# A nanobody against a DUF2281 domain protein

The site on this DUF2281 domain-containing protein from Chloroflexota is a largely helical surface where greasy side chains lie among amides and charges. A binder has to cover the nonpolar parts without stranding polar groups away from water.

Target sequence: MAVAQPSVMFYEILDFLASLPTPEQIIAFKPSETLDQRLYYLLDQNQHDALTDEERSELDEFLRMNHFMNMLKIRMREKLAAS

Starting nanobody: QVQLVESGGGLVQAGGSLRLSCAVSGRTFGALSVGWFRQAPGKEREFVAGIEGIGGDTYVADSAKGRFTISRDNAKNSVYLQMDSLKPEDTALYYCAAVRFVLFNIFLEEGDYDYWGQGTQVTVSS

Numbering runs sequentially along each chain, with no antibody scheme. All structures and effects here come from computation, not experiment. Each mutant is made from, and compared with, the best design so far, called the working design.

## CDR2 and the neighbouring CDR3 contacts

With E52Q, in CDR2, the binder's predicted hold tightens. Glu52 hydrogen-bonds to target Asn66 and Asn70, while Gln52 keeps only the Asn66 bond. In CDR3, Arg100 gains a salt bridge to target Asp36, and both it and Phe101 engage target Tyr40. A neutral amide may be easier to bury here than a carboxylate. The swap is carried forward.

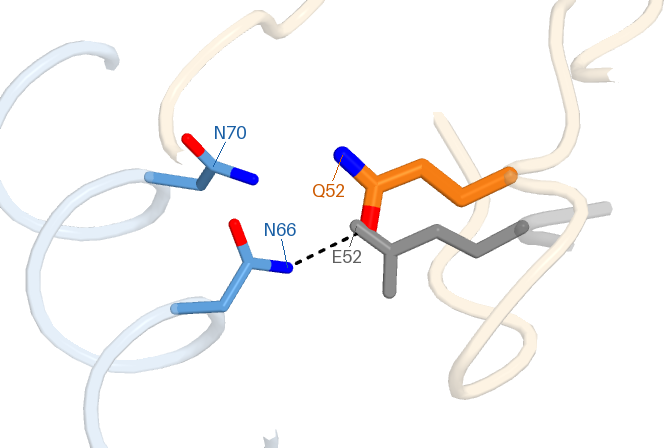
E52Q beside target Asn66 and Asn70, with the old side chain gray, the new one orange and target residues blue. Dashes in these pictures mark polar contacts in a single prediction; the description keeps to bonds found in a majority of the models.

Once Q52N+I54A is made, the modelled interaction is undermined. Binder Asn52 loses the hydrogen bond to target Asn66, and Ala54 only grazes target Leu43 and Leu63, against which isoleucine packs. Both replacements may be too short, despite new CDR1 contacts.

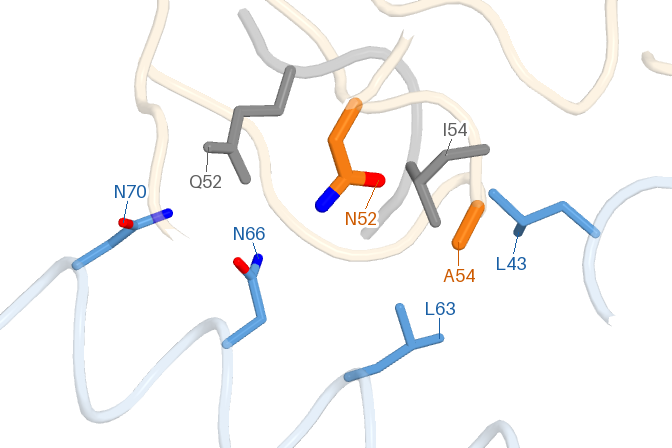
Q52N and I54A with target Leu43, Leu63, Asn66 and Asn70.

Comment on Q52N+F101L: seems to hurt predicted binding badly. Binder Asn52 again misses the bond to target Asn66. Leu101 in CDR3 keeps the backbone hydrogen bond to target Tyr40 but gives up the ring's packing against target Leu39. Either loss could contribute.

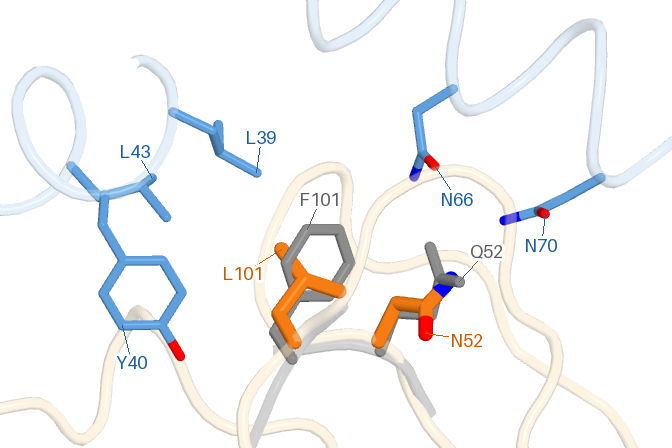
Q52N and F101L near target Leu39, Tyr40, Asn66 and Asn70.

The F101L+N105R mutant looks like a worse binder than the working design in the model. Leu101 again lacks the contact with target Leu39. Binder Arg105 makes a backbone hydrogen bond to target Asn70, but Tyr59 loses its own bond to that residue and Arg100 its salt bridge. Leucine may be a poor substitute for the ring, though it is not tested alone.

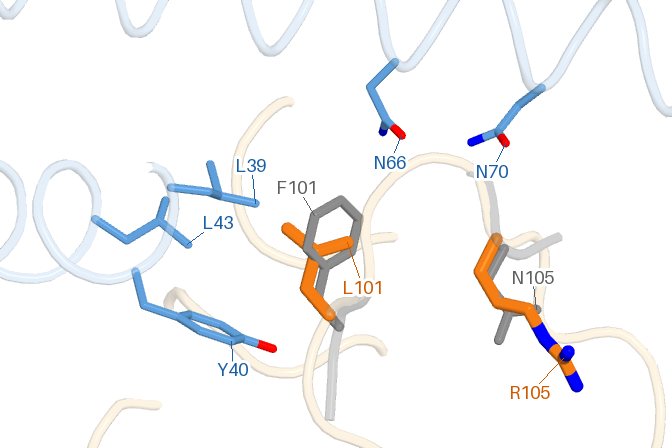
F101L and N105R near target Leu39, Tyr40 and Asn70.

## CDR3 across the nonpolar patch and its rim

Entry for D57T+F104E. Predicted verdict: severely impaired binder. In the working design, Asp57 hydrogen-bonds to target His67, and Phe104 nestles among target Met9, Ile13, Phe29, Pro31 and Met69. The mutant cannot be placed reliably on the target. Burying a charge in that greasy pocket is a plausible cause, although the Asp57 swap may share the blame.

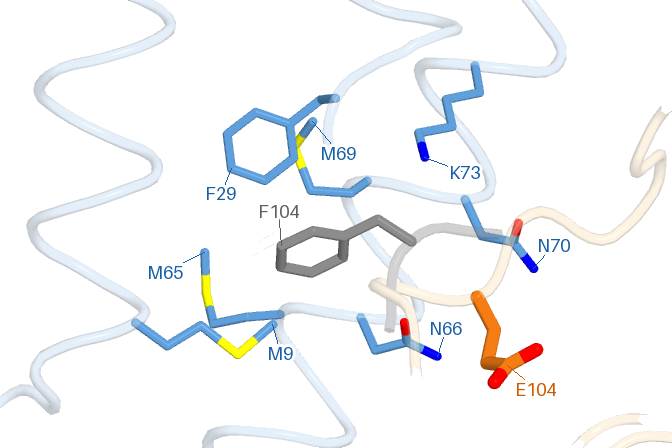
F104E among target Met9, Phe29, Met65, Met69 and Lys73.

Versus the working design, R100Y+N105H is predicted to be much the weaker binder. Arg100 pairs with target Asp36 and lies against target Tyr40, whereas tyrosine finds no lasting partner. Binder His105, like the asparagine it replaces, only brushes the surface. The lost arginine contacts are the more visible explanation.

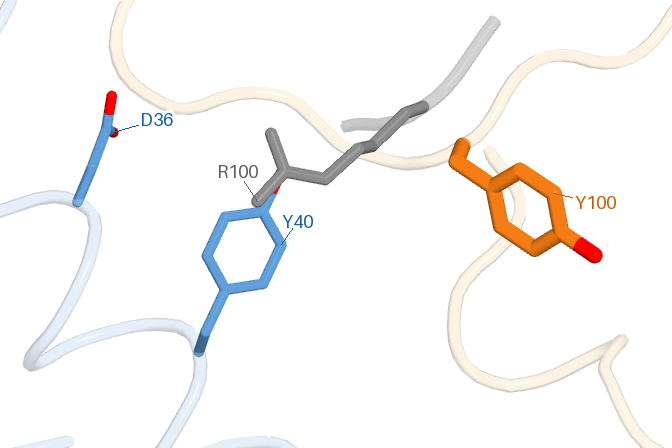
R100Y with target Asp36 and Tyr40.

With I54A+R100Y, the computed hold loosens. Binder Ala54 reaches target Leu43 but no longer Leu63, and Tyr100 again has no stable contact. Binder Leu103 trades target Phe62 for Leu35 and Asp36, apparently without making up the deficit.

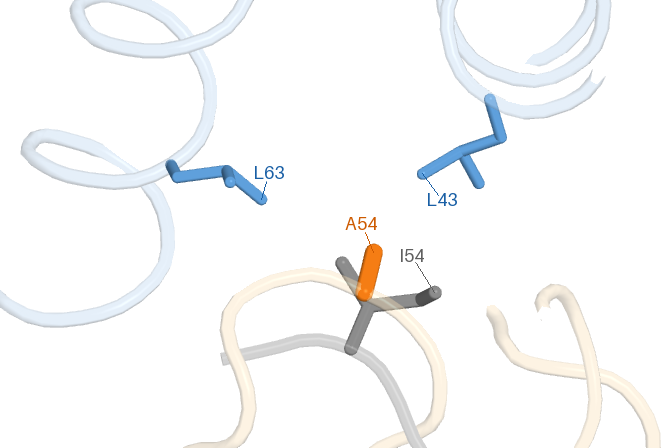
I54A with target Leu43 and Leu63.

Once I54V+I106T is made, the predicted interaction is strengthened. Binder Val54 retains packing against target Leu43 and Leu63, so a smaller branched side chain seems sufficient. Thr106 stays against target Asn70 and exchanges target Arg77 for Ile74. Its hydroxyl and methyl may suit this partly polar rim, but the credit cannot be divided. Both swaps enter the working design.

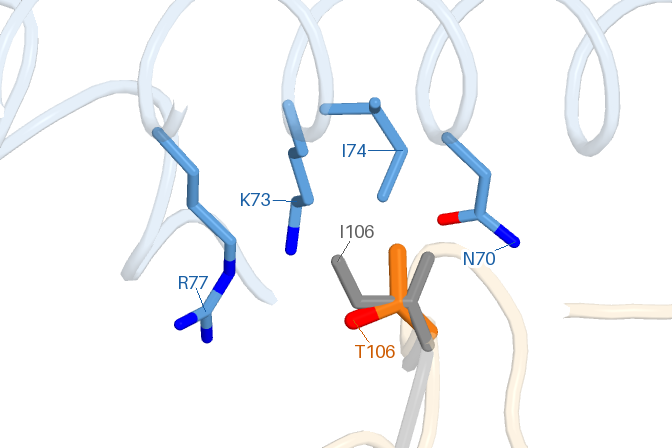
I106T with target Asn70, Lys73, Ile74 and Arg77.

Comment on F104L+T106D: seems to hurt modelled binding greatly. No dependable bound arrangement emerges, so there are no new contacts to read. Leucine may underfill the pocket that binder Phe104 occupies, and aspartate brings a charge where Thr106 meets target Asn70 and Ile74.

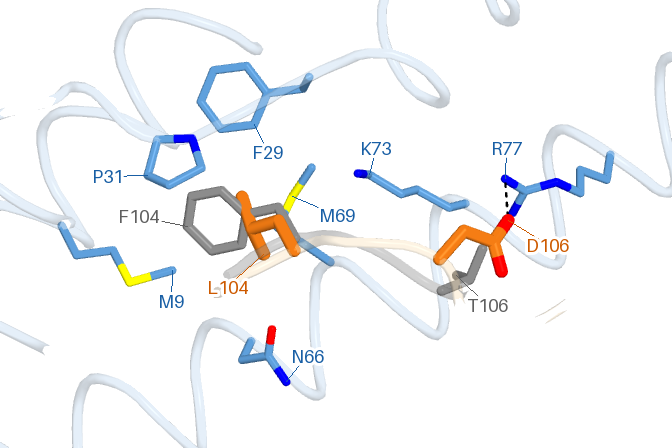
F104L and T106D near target Met9, Phe29, Met69, Lys73 and Arg77.

The Y59F+F104H mutant looks, by prediction, like a worse binder than the working design. Phe59 in CDR2 keeps the contact with target Ile74 and adds Asn70. Binder His104 preserves the backbone hydrogen bonds but falls short of target Ile13, while binder Asn105 and Thr106 also shed contacts. A smaller, more polar ring probably suits the pocket less well.

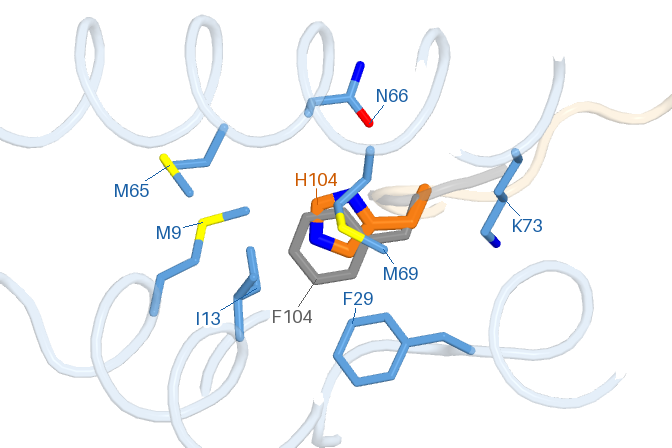
F104H among target Met9, Ile13, Phe29 and Met69.

Entry for G111S. Computed verdict: equivalent binder. Neither glycine nor serine at this CDR3 position touches the target consistently, which fits the lack of effect. The working design keeps Gly111.

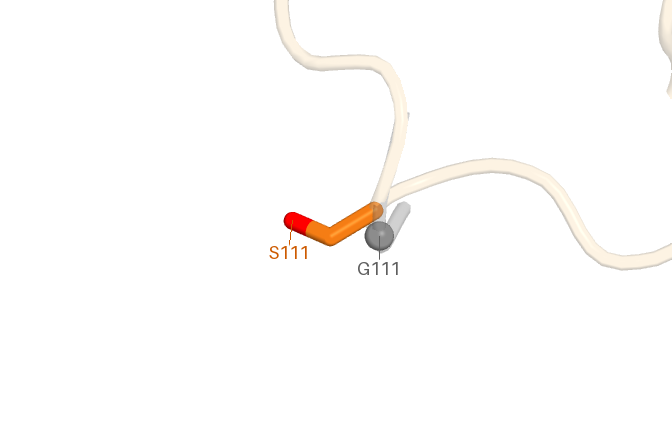
G111S, with no target residue near enough to draw.

Versus the working design, R100W+L103T is expected to bind far more weakly. Binder Arg100 rests on target Tyr40, and Leu103 sits among target Met9, Pro31, Leu35, Leu39 and Phe62. The mutant yields no trustworthy complex. Threonine is plausibly too short and polar for that patch, though the bulky tryptophan could also interfere.

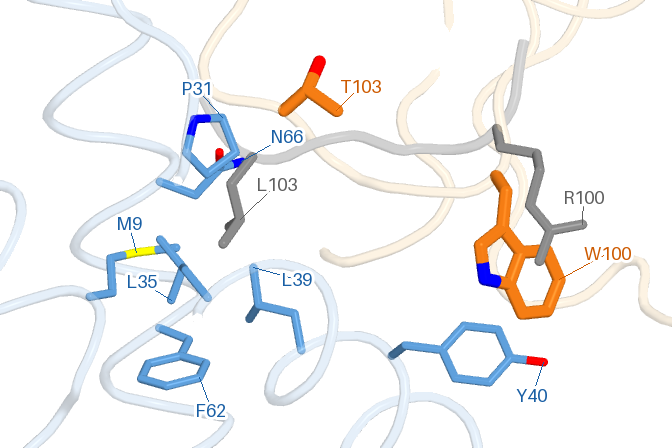
R100W and L103T near target Met9, Pro31, Leu35, Leu39, Tyr40 and Phe62.

## CDR1 and the charged edge

With A31L+F107L, the predicted hold tightens. In CDR1, Ala31 skims target Tyr40 and Leu31 skims target Leu43, while CDR3 position 107 has no persistent contact in either form. Elsewhere, binder Phe101, Phe104 and Glu109 gain packing against target Leu63, Lys30 and Arg77 respectively, and the losses include Gln52's hydrogen bond. The swapped residues' own contacts do not explain the gain. Both swaps are kept.

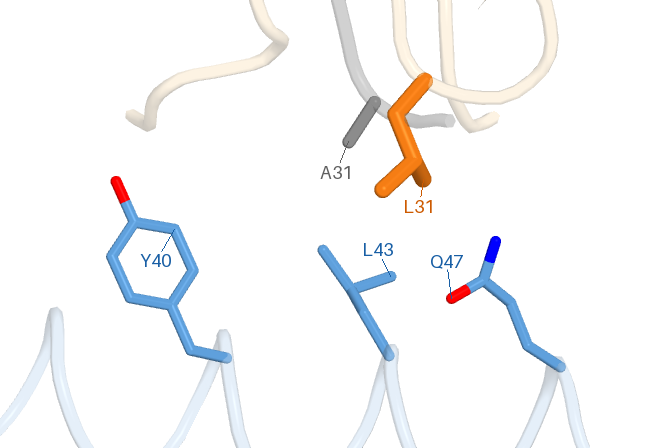
A31L with target Tyr40, Leu43 and Gln47.

Once L31G+E109R is made, the computed interaction is undermined. Binder Gly31 loses the light touch on target Leu43. Glu109's salt bridge with target Arg77 gives way to neighbouring positive charges, and binder Asp62 comes close to target Glu78. Repulsion is a likely contributor, though the glycine may matter too.

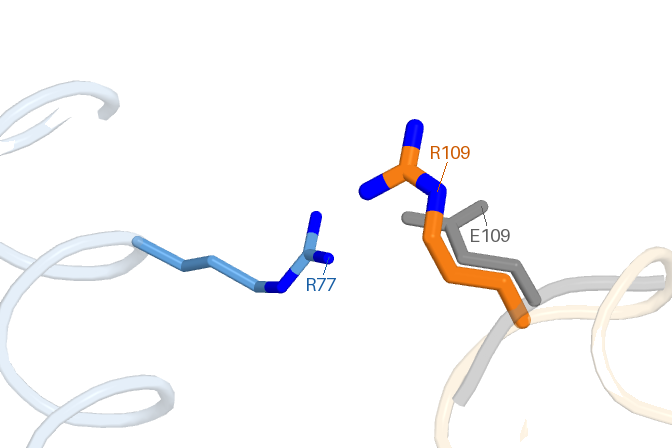
E109R facing target Arg77.

## The pocket and the surrounding helices

Comment on F104Y: seems not to matter for predicted binding. Binder Tyr104 packs against the same residues as phenylalanine, although the backbone hydrogen bond to target Lys73 is lost. The pocket appears to tolerate an added hydroxyl on the same ring. Phe104 stays.

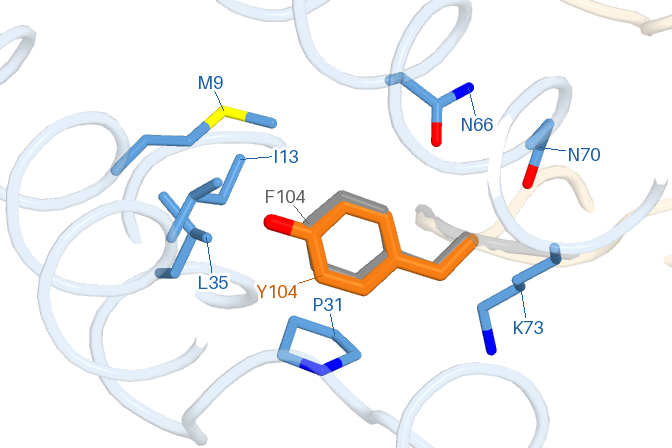
F104Y among target Met9, Ile13, Pro31, Asn66 and Lys73.

The Q52N mutant looks like a worse binder than the working design in the model. Binder Gln52 now only grazes target Asn70, and Asn52 makes similarly faint contact with target Asn66 and Asn70. This isolates a cost for the shorter amide, but the contacts do not account for it.

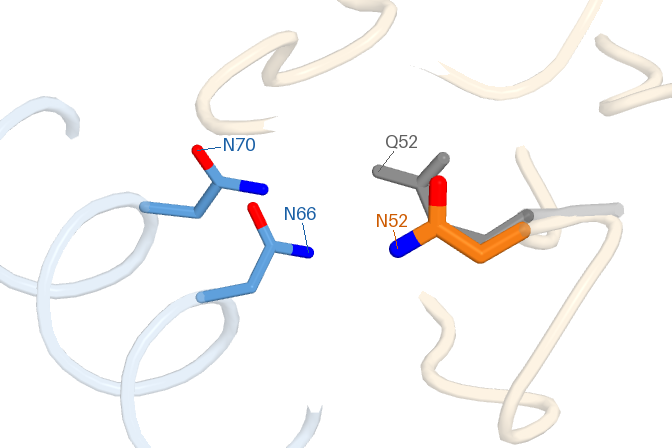
Q52N with target Asn66 and Asn70.

Entry for L31F+V99R. Predicted verdict: improved binder. Phe31 packs against target Leu43, which leucine merely brushes. CDR3 position 99 has no stable target contact before or after, but binder Arg100 gains packing against target Tyr40, as does binder Leu108 against target Arg77. The ring may supply extra reach, and Arg99 may act indirectly through the loop. Both are carried forward.

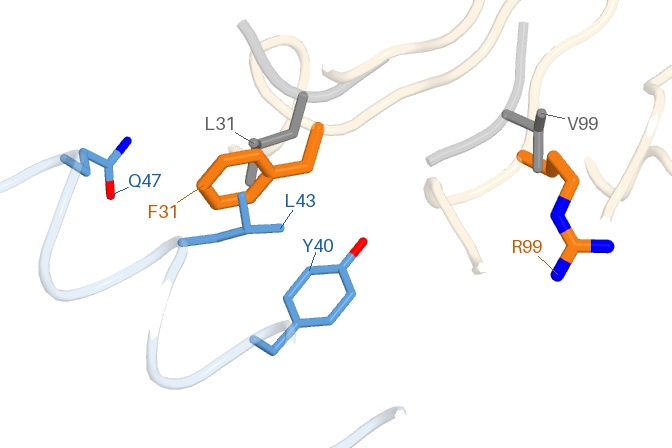
L31F and V99R with target Tyr40, Leu43 and Gln47.

Versus the working design, G55I is predicted to be by far the weaker binder. Ile55 in CDR2 packs against target Leu63, which glycine hardly reaches, so the contacts alone would suggest a gain. The loop may need a backbone shape or close clearance that glycine allows.

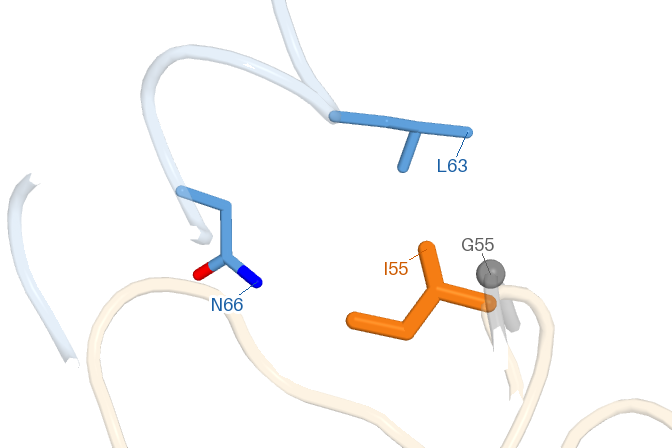
G55I with target Leu63 and Asn66.

With R100N+F104W, the modelled hold loosens. Binder Asn100 loses the salt bridge to target Asp36 and most of the contact with target Tyr40. Trp104 keeps the pocket packing and adds target Leu35, but drops the backbone bond to target Lys73. F104Y loses that bond without penalty, so suspicion falls on the missing arginine or the larger ring.

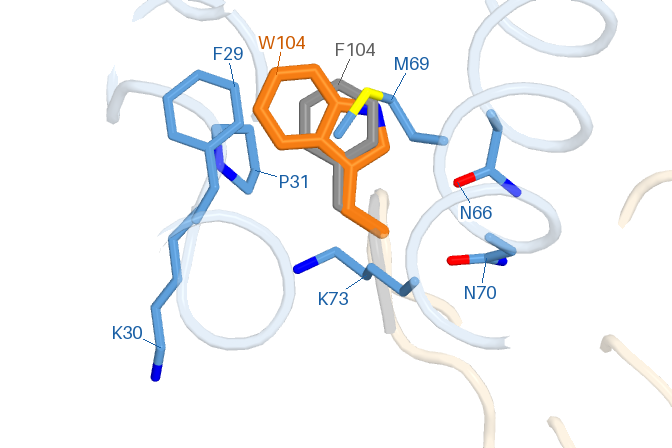
F104W among target Phe29, Lys30, Pro31, Met69 and Lys73.

## What the target asks of a binder

The best design overall carries A31F+E52Q+I54V+V99R+I106T+F107L. It is predicted to bind far better than the starting nanobody, with a confidently modelled interface.

Final sequence: QVQLVESGGGLVQAGGSLRLSCAVSGRTFGFLSVGWFRQAPGKEREFVAGIQGVGGDTYVADSAKGRFTISRDNAKNSVYLQMDSLKPEDTALYYCAARRFVLFNTLLEEGDYDYWGQGTQVTVSS

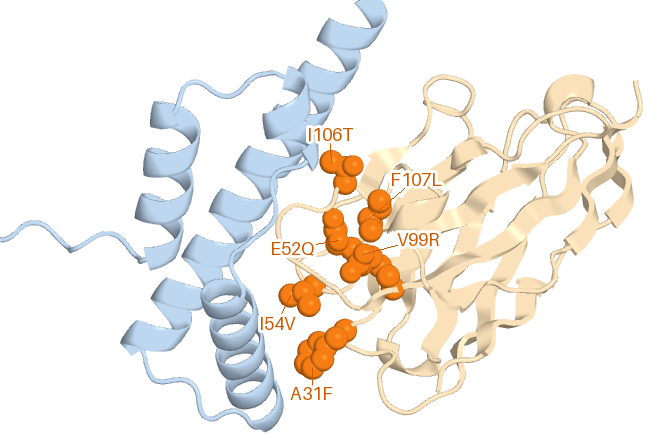
The final complex, with the target pale blue, the binder pale orange and side chains that differ from the start as orange spheres.

The predictions favor a hydrophobic CDR3 core: Phe101 against target Leu39 and Leu63, Leu103 against target Met9, Pro31 and Leu39, and phenylalanine or tyrosine at 104 in the pocket lined by target Met9, Ile13, Phe29 and Met69. Backbone hydrogen bonds tie this loop to target Tyr40, Asn66 and Asn70. Complementary charges flank it, with binder Arg100 facing target Asp36 and binder Glu109 facing target Arg77.

Around that core, they favor glutamine at binder position 52 and glycine at 55, each supported by single swaps. Phe31 and Val54 over the target's leucines, and Thr106 at the rim, have support only from paired swaps. Binder Asp57 and Tyr59 supply hydrogen bonds to target His67 and Asn70.

The predictions argue against asparagine at binder position 52 and isoleucine at 55. Less certainly, because the swaps come in pairs, they discourage replacing Arg100, reversing the charge at 109, trimming 54 to alanine, and putting smaller or charged side chains in the CDR3 core.